Scientist: The site on the phosphohistidine phosphatase SixA mixes hydrophobic patches on helices with loops full of charged and polar groups. How does an 83-residue minibinder cover the first without stranding the second away from water?

The target sequence is MKQLFLLRHGEAGFSQGSDFQRQLTEKGRENLVRMGKSLDKKLKSVDLMYCSTAQRTMETADLIGKYITIKESMFTKVIYHGDMGDMIALLEKTSSSVDSCLLVGHNPTISLLLAHLSDENYLGLQPGMMAVIDLEISEWKMIGFGTGILKEIIQ

The starting binder is LSELERIMNFEQQDKFPDERINASHAELRGLGFSKKEALEIIATAFGRVGRALLGVQPSKAQLKAAYDKAYAEALAEGKARKQ

Predicted structure:
Amino acid sequence: MKQLFLLRHGEAGFSQGSDFQRQLTEKGRENLVRMGKSLDKKLKSVDLMYCSTAQRTMETADLIGKYITIKESMFTKVIYHGDMGDMIALLEKTSSSVDSCLLVGHNPTISLLLAHLSDENYLGLQPGMMAVIDLEISEWKMIGFGTGILKEIIQ
Amino acid sequence: LSELERIMNFEQQDKFPDERINASHAELRGLGFSKKEALEIIATAFGRVGRALLGVQPSKAQLKAAYDKAYAEALAEGKARKQ
């Protein structure tokens, strides 16, 4: 059995530059700290994190990393501009030695991924929410529609 | 500018993306697409929106126009695959 954690970045503000440069708001940071403190009771570590290279997702990962151990990280723009199929392709290639994976990304794509993997109706994750999915698979290449059970949403 | 900041925070669970996803899903189900197929079509549409608006901080009108176009294209492709 594999575990997947889907995290939508925290609340972000307007950028005078590009969307890529949008930073977390003060409220977004405070909410992530609060959520991170509650994670300390539920989640100690993840084996691998995939994280978008957008500023707001990197800031989110940095804050969460103060409360859980992230053993290995991969930052990629694919999560910033890719669709649900691109997320699945990324997860499919994950080493079989990885048992727990965190994906830090963007709506609506990660919420569509949640609905797809868990065979749930669409539910838009709010900023900073983390979905916990137990995947009924032995290898990541088996990931697909309905292979997971949504266990919890942490906020 | 606080009103503008609220508008630019479309990434929260706000009305527009979620409402359009739910409406599109209902339409696709009514056309005979399975739940899996409907989600894939919607996901393709939003992927195209993301690519079309890459780096842009769009207005609601821009987002709506981009989605309507992308959804029509993804729906047409979905219908072709069922043949």
């Amino acid at each position: 059995m594999k575990q997947l954690f889907l995290l939508r970045h925290g609340e972000a503000g307007f950028s005078q530059g590009s969307d890529f440069q949008r930073q977390l708001t003060e409220k977004g940071r405070e909410n992530l700290v609060r959520m991170g403190k509650s994670l300390d009771k539920k989640l100690k570590s993840v084996d691998l994190m995939y994280c978008s290279t957008a500023q707001r997702t990197m800031e989110t990962a940095d804050l969460i990393g103060k409360y859980i151990t992230i053993k290995e990280s991969m930052f990629t723009k694919v999560i910033y501009h890719g669709d649900m199929g691109d997320m699945i392709a990324l997860l499919e290639k994950t080493s079989s030695s990885v048992d727990s994976c965190l994906l830090v990304g963007h709506n609506p794509t990660i919420s569509l991924l949640l609905a797809h993997l868990s065979d749930e109706n669409y539910l838009g994750l709010q900023p900073g929410m983390m979905a916990v999915i137990d995947l009924e698979i032995s290898e990541w290449k088996m990931i697909g529609f309905g292979t997971g059970i949504l266990k919890e949403i942490i906020q | 500018l606080s009103e503008l900041e609220r508008i630019m925070n479309f990434e929260q669970q706000d009305k527009f993306p979620d409402e359009r996803i739910n409406a599109s899903h209902a339409e696709l189900r009514g056309l005979g697409f399975s739940k899996k197929e409907a989600l894939e079509i919607i996901a393709t549409a939003f992927g195209r929106v993301g690519r079309a608006l890459l780096g842009v901080q769009p207005s609601k009108a821009q987002l709506k126009a981009a989605y309507d176009k992308a959804y029509a294209e993804a729906l047409a492709e979905g219908k072709a695959r069922k043949q």

Colleague: All structures and binding effects here come from prediction, with no laboratory measurement. At the start, the binder's first two helices lie against the target's Met84, Pro108, Leu112 and His116, while a binder loop meets the region around the target's Asp19. Each step compares one swap in the binder with the baseline, the best design so far.

Scientist: Does Gln57Ile weaken or strengthen binding to the target?

Colleague: Weakens, in the prediction, so the baseline stays. From the binder's loop, Gln57 hydrogen-bonds to the backbone of the target's Ser15 and Gly17 and rests against Phe14, Ser15, Asp19 and Arg22. Isoleucine keeps only the packing on Asp19 and Arg22, and the binder's Gly55 loses its backbone bond to Asp19. The glutamine amide probably holds the loop in place, which a hydrocarbon cannot do in the same way.

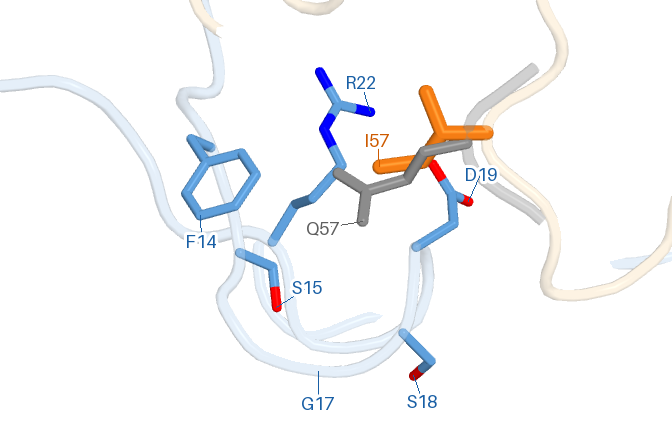
Gln57Ile beside the target's Phe14, Ser15, Gly17, Asp19 and Arg22, with the old side chain gray, the new one orange and target residues blue. Throughout, dashed lines are the polar contacts of just the one model drawn; the text goes by what most predictions agree on, which may be fewer bonds.

Scientist: Would Lys35Asn be a gain or a loss for binding?

Colleague: A predicted gain, and it becomes the baseline. Lys35, on the binder's second helix, forms a salt bridge with the target's Asp119. Asparagine instead hydrogen-bonds to Asp119 and the backbone of Glu120, and the binder's Glu40 gains a hydrogen bond to the target's His116. A short amide may fit this loop more closely than a long, flexible lysine.

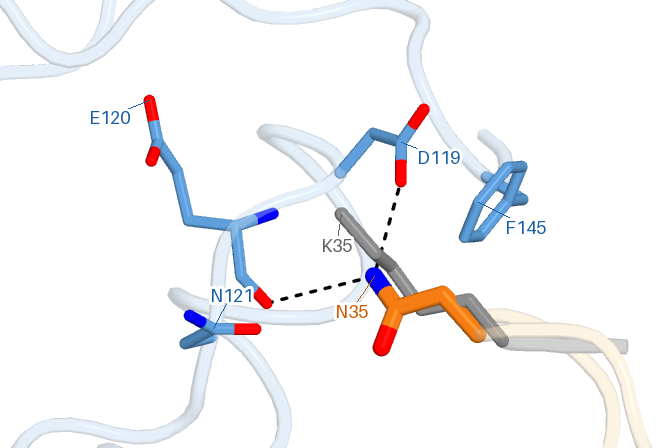
Lys35Asn near the target's Asp119, Glu120 and Asn121.

Scientist: Is binding impaired by Asn35Val?

Colleague: Yes, it is predicted to be severely impaired, and Asn35 stays. With valine there is no reliable placement of the binder, so the new contacts are uncertain. Lysine and asparagine both offer the target's Asp119 a polar partner, and valine's inability to do so is a plausible cause.

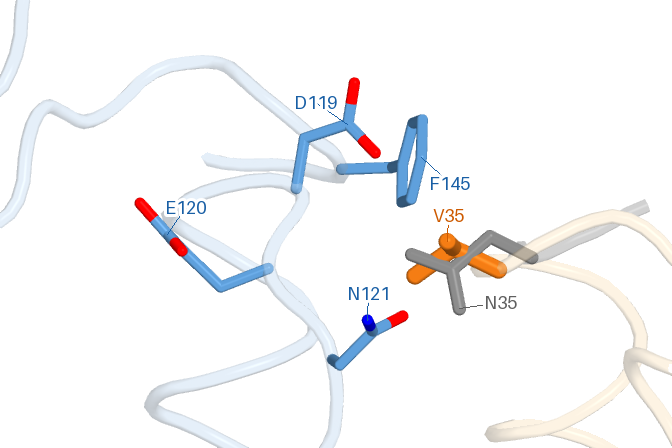
Asn35Val with the target's Asp119, Glu120 and Asn121.

Scientist: Does Pro17Tyr weaken or strengthen binding?

Colleague: Strengthens, as modelled, so it joins Asn35 in the baseline. Pro17, in the binder's first helix, has no lasting contact with the target, whereas tyrosine lies against the target's Asn107 and Pro108. Nearby, the binder's Phe10 shifts from the target's Arg22 to Glu11 and Pro127, and the binder's Asp18 lets go of the target's Tyr122. Aromatic rings pack well on proline, and removing a proline may also steady the helix; either could contribute.

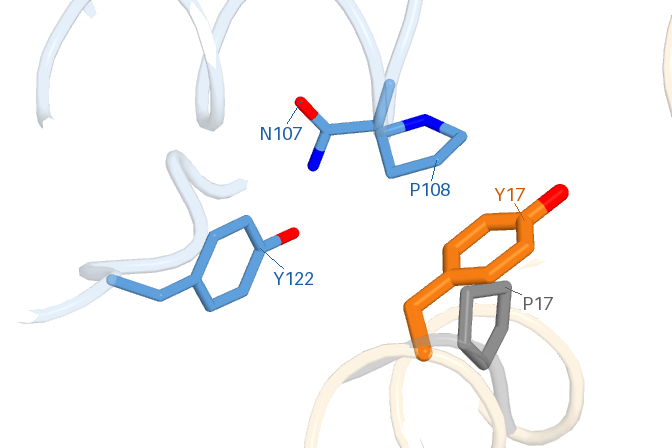
Pro17Tyr next to the target's Asn107, Pro108 and Tyr122.

Scientist: Would Phe46Ile be a gain or a loss?

Colleague: Neither one, by the prediction, so the baseline keeps Phe46. Both side chains reach from the binder's second helix to the target's Pro108 and Leu112, though the binder's Ile21 moves from Leu112 to Pro108. This hydrophobic patch apparently does not need an aromatic ring at position 46.

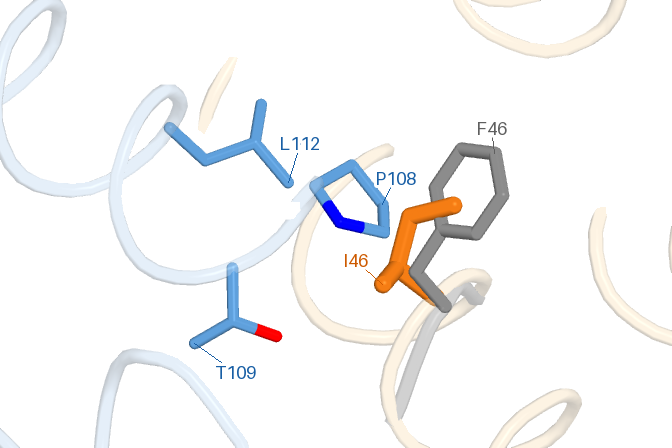
Phe46Ile by the target's Pro108, Thr109 and Leu112.

Scientist: Is binding impaired by Leu63Met?

Colleague: No, it's expected to be preserved, and the baseline is unchanged. Position 63 lies in the binder's third helix, where neither residue keeps a contact with the target. A few contacts shift elsewhere, but a conservative swap away from the interface seems to matter little.

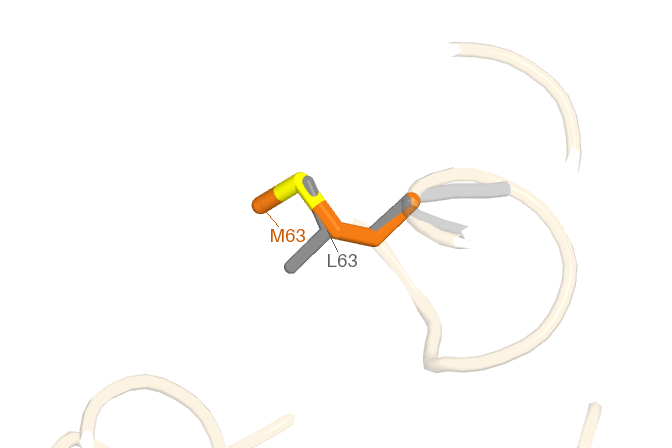
Leu63Met, with no target residue close enough to draw.

Scientist: Does Phe46Ala weaken or strengthen binding?

Colleague: Neither; predicted binding is steady, and Phe46 remains. Alanine only grazes the target's Pro108 and Leu112, which the ring covers. Taken with the isoleucine result, this suggests that bulk here adds little, perhaps because the binder's Tyr17, Ile21 and Ile42 also cover that patch.

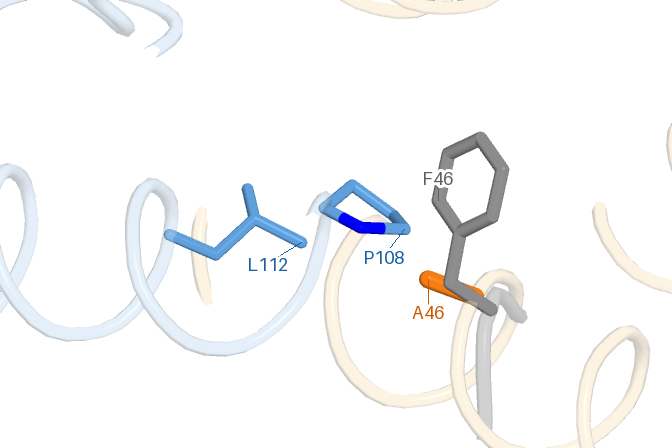
Phe46Ala facing the target's Pro108 and Leu112.

Scientist: Would Lys36Glu be a gain or a loss?

Colleague: Neither one is predicted, so Lys36 stays. From the binder's second helix, lysine and glutamate both lean on the target's Phe145, although with glutamate the binder's Glu40 loses its hydrogen bond to the target's His116. Since the charge can be reversed, the contact probably relies on the slim carbon chain they share.

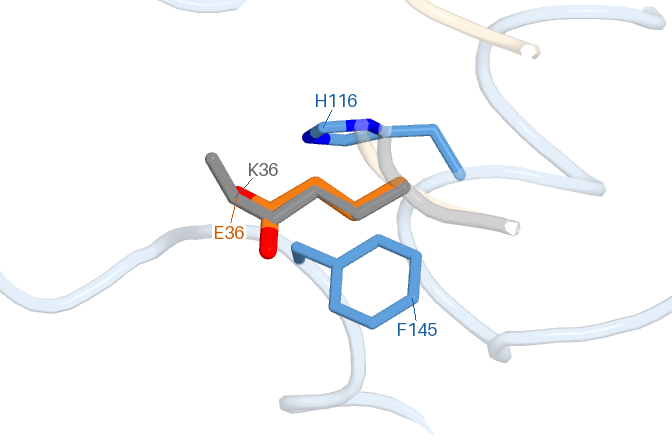
Lys36Glu near the target's His116 and Phe145.

Scientist: Is binding impaired by Phe10Gln?

Colleague: No, it's preserved in the prediction, and the baseline holds. Phe10, in the binder's first helix, sits against the target's Glu11 and Pro127. Glutamine keeps the Pro127 contact and hydrogen-bonds to the target's Arg22 and the backbone of Ala12. Those bonds may simply offset the lost packing and the cost of taking an amide out of water.

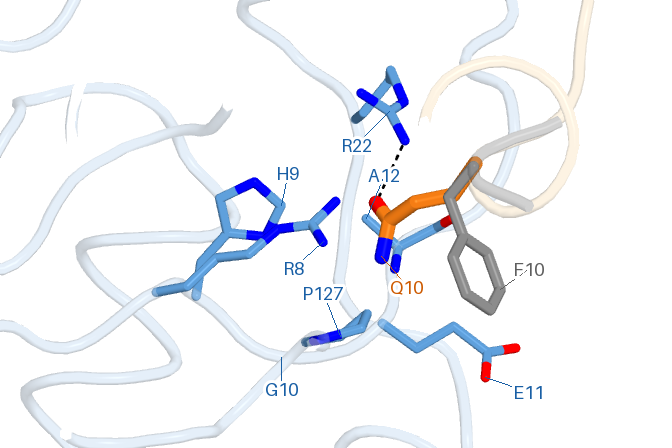
Phe10Gln among the target's Glu11, Ala12, Arg22 and Pro127.

Scientist: Does Val56Gly weaken or strengthen binding?

Colleague: Weakens, according to the prediction, so Val56 is kept. This binder loop residue only brushes the target's Asp19, and glycine makes no stable contact. The binder's Phe10 also changes partners, and its Phe46 leaves the target's Leu112. So little direct contact is lost that the cause may be internal: glycine could make the loop too flexible.

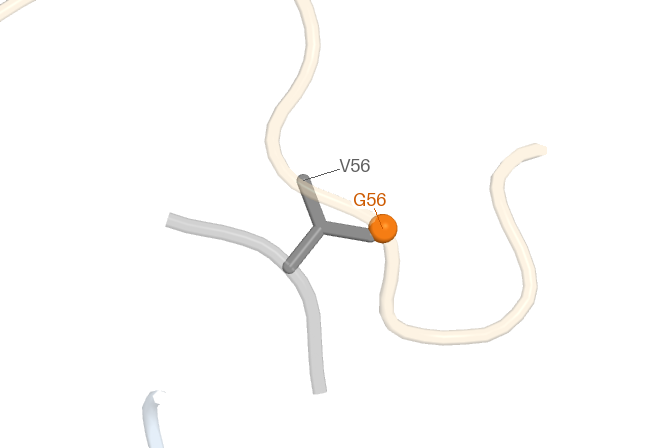
Val56Gly, with no target residue near enough to show.

Scientist: Would Phe10His be a gain or a loss?

Colleague: Neither one, as computed, and Phe10 stays. Histidine keeps the packing on the target's Glu11 and Pro127 and adds a hydrogen bond to Glu11, while the binder's Gln57 loses one to the target's Ser15. All the residues tried here reach Pro127, and this partly polar spot seems to accept a ring or an amide.

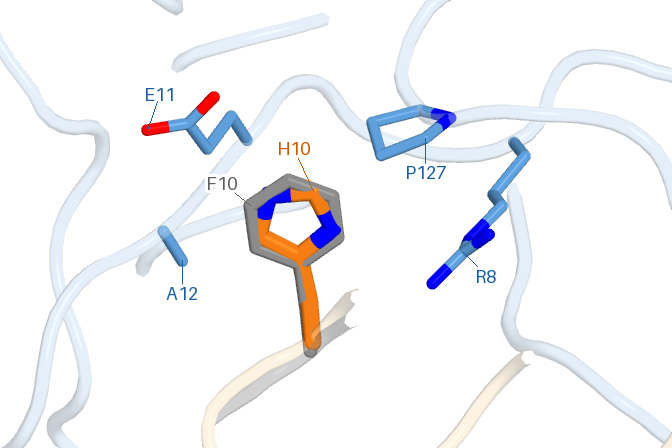
Phe10His beside the target's Arg8, Glu11, Ala12 and Pro127.

Scientist: Is binding impaired by Leu39Phe?

Colleague: No, it's predicted to be preserved, leaving the baseline as it is. Leu39, on the binder's second helix, touches the target's Ala115, and phenylalanine extends to Leu112, Asn121 and Tyr122 as well. However, the binder's Glu40 and Gln57 lose hydrogen bonds to the target's His116 and Ser15, respectively, which may cancel the extra packing.

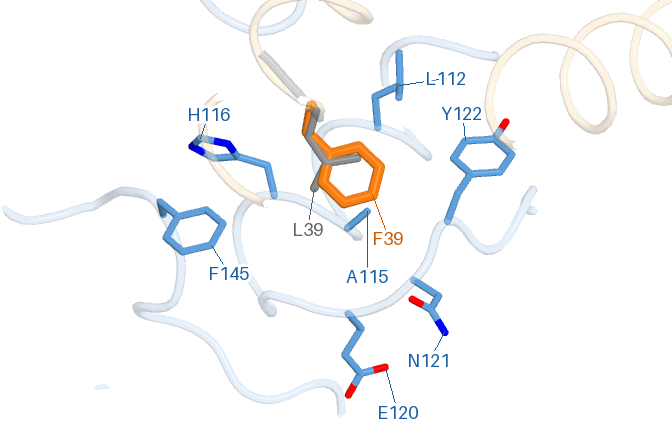
Leu39Phe among the target's Leu112, Ala115, Asn121 and Tyr122.

Scientist: Does Ala43Ser weaken or strengthen binding?

Colleague: Neither; it's steady in the prediction, so Ala43 remains. Both small residues fit between the binder's second helix and the target's Met84, and serine adds a hydrogen bond to that residue's backbone. Losses elsewhere may balance it, including the contacts of the binder's Glu40 and Leu54 with the target's His116 and His81, which give up a hydrogen bond and packing, respectively.

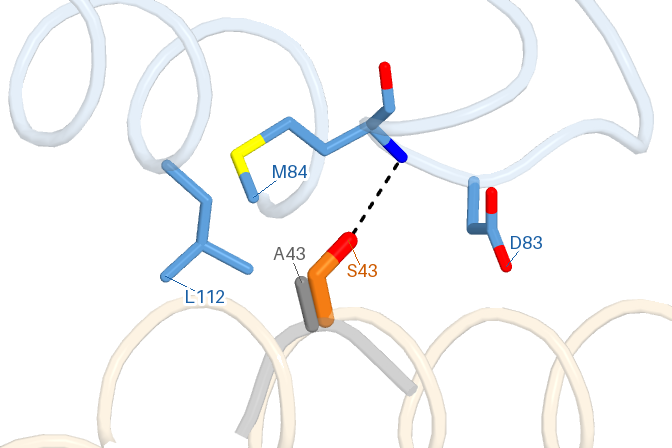
Ala43Ser near the target's Asp83, Met84 and Leu112.

Scientist: Would Gly47Ala be a gain or a loss?

Colleague: A predicted loss, so Gly47 stays. Glycine, in the binder's second helix, hardly meets the target's Asp83, while alanine presses against it. The binder's Phe10 slips off the target's Glu11 and Pro127 toward Arg22, and the bond from the binder's Glu40 to the target's His116 disappears. A methyl group is a poor partner for a carboxylate and may nudge the helix out of position.

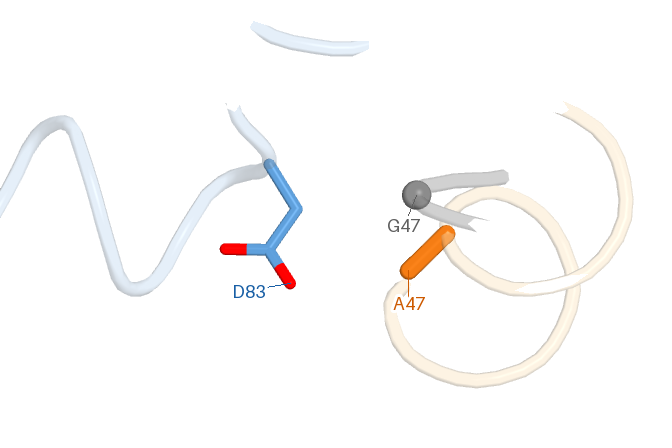
Gly47Ala opposite the target's Asp83.

Scientist: Is binding impaired by Lys36Tyr?

Colleague: Yes, greatly impaired in the prediction, and the baseline keeps Lys36. Tyrosine retains the contact with the target's Phe145 and adds His116. Yet in the binder's loop, Gly55 loses its backbone bond to the target's Asp19, and Gln57 loses its hydrogen bonds to Ser15. Since lysine and glutamate both fit, the bulky ring may be tilting the binder and loosening the distant loop.

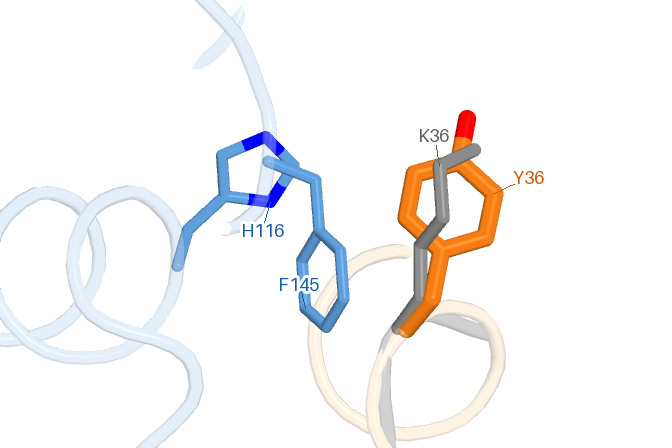
Lys36Tyr against the target's His116 and Phe145.

Scientist: Does Val56Ser weaken or strengthen binding?

Colleague: Weakens, as modelled, so valine stays. Serine lacks valine's light touch on the target's Asp19, and the binder's neighboring Gln57 loses a hydrogen bond to the target's Ser15 along with packing on Ser15 and Arg22. With both glycine and serine doing worse, valine's branched, hydrophobic side chain probably helps shape the loop.

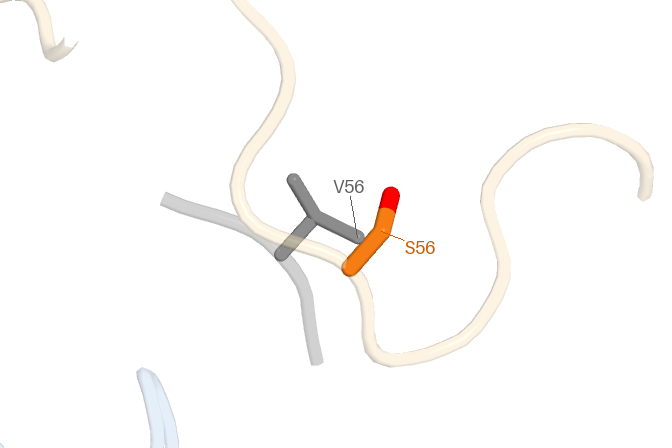
Val56Ser, with no target residue within drawing distance.

Scientist: Which design comes out best overall?

Colleague: The one carrying Pro17Tyr + Lys35Asn. Its predicted binding is far better than the starting design's, and its interface is modelled with confidence.

Its sequence is LSELERIMNFEQQDKFYDERINASHAELRGLGFSNKEALEIIATAFGRVGRALLGVQPSKAQLKAAYDKAYAEALAEGKARKQ

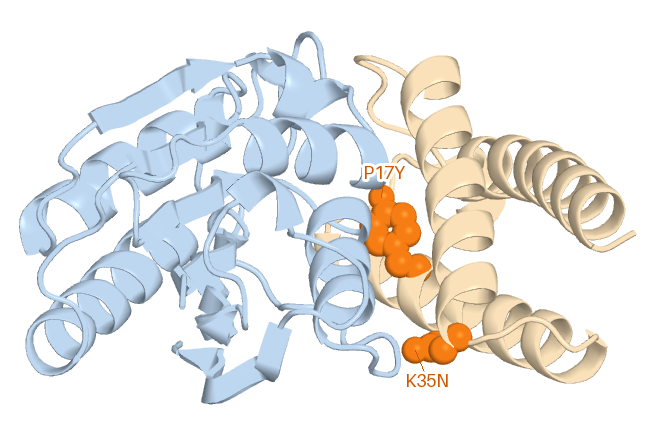
The final complex, with the target pale blue, the binder pale orange and the side chains of Tyr17 and Asn35 as orange spheres.

Scientist: So what does this target want from a binder?

Colleague: The predictions favor a hydrophobic center with well-matched polar edges. On the binder, they favor Tyr17 against the target's Asn107 and Pro108, a short amide at 35 for the target's Asp119, and Gln57 bonded to the target's backbone at Ser15 and Gly17, with Val56 beside it. The binder's Ile21 and Ile42 cover the target's Leu112, and its Asp14 and Arg51 form salt bridges with the target's Arg8 and Asp83, though no swap tests those positions.

Binder positions 10, 39, 43 and 46 tolerate the alternatives tried, and 36 accepts a slim side chain of either charge. The predictions argue against replacing the amides at 35 and 57 with branched hydrocarbons, putting a bulky ring at 36, shrinking Val56, or adding even a methyl at Gly47. Extra local contact is no assurance of better predicted binding, especially when hydrogen bonds elsewhere give way.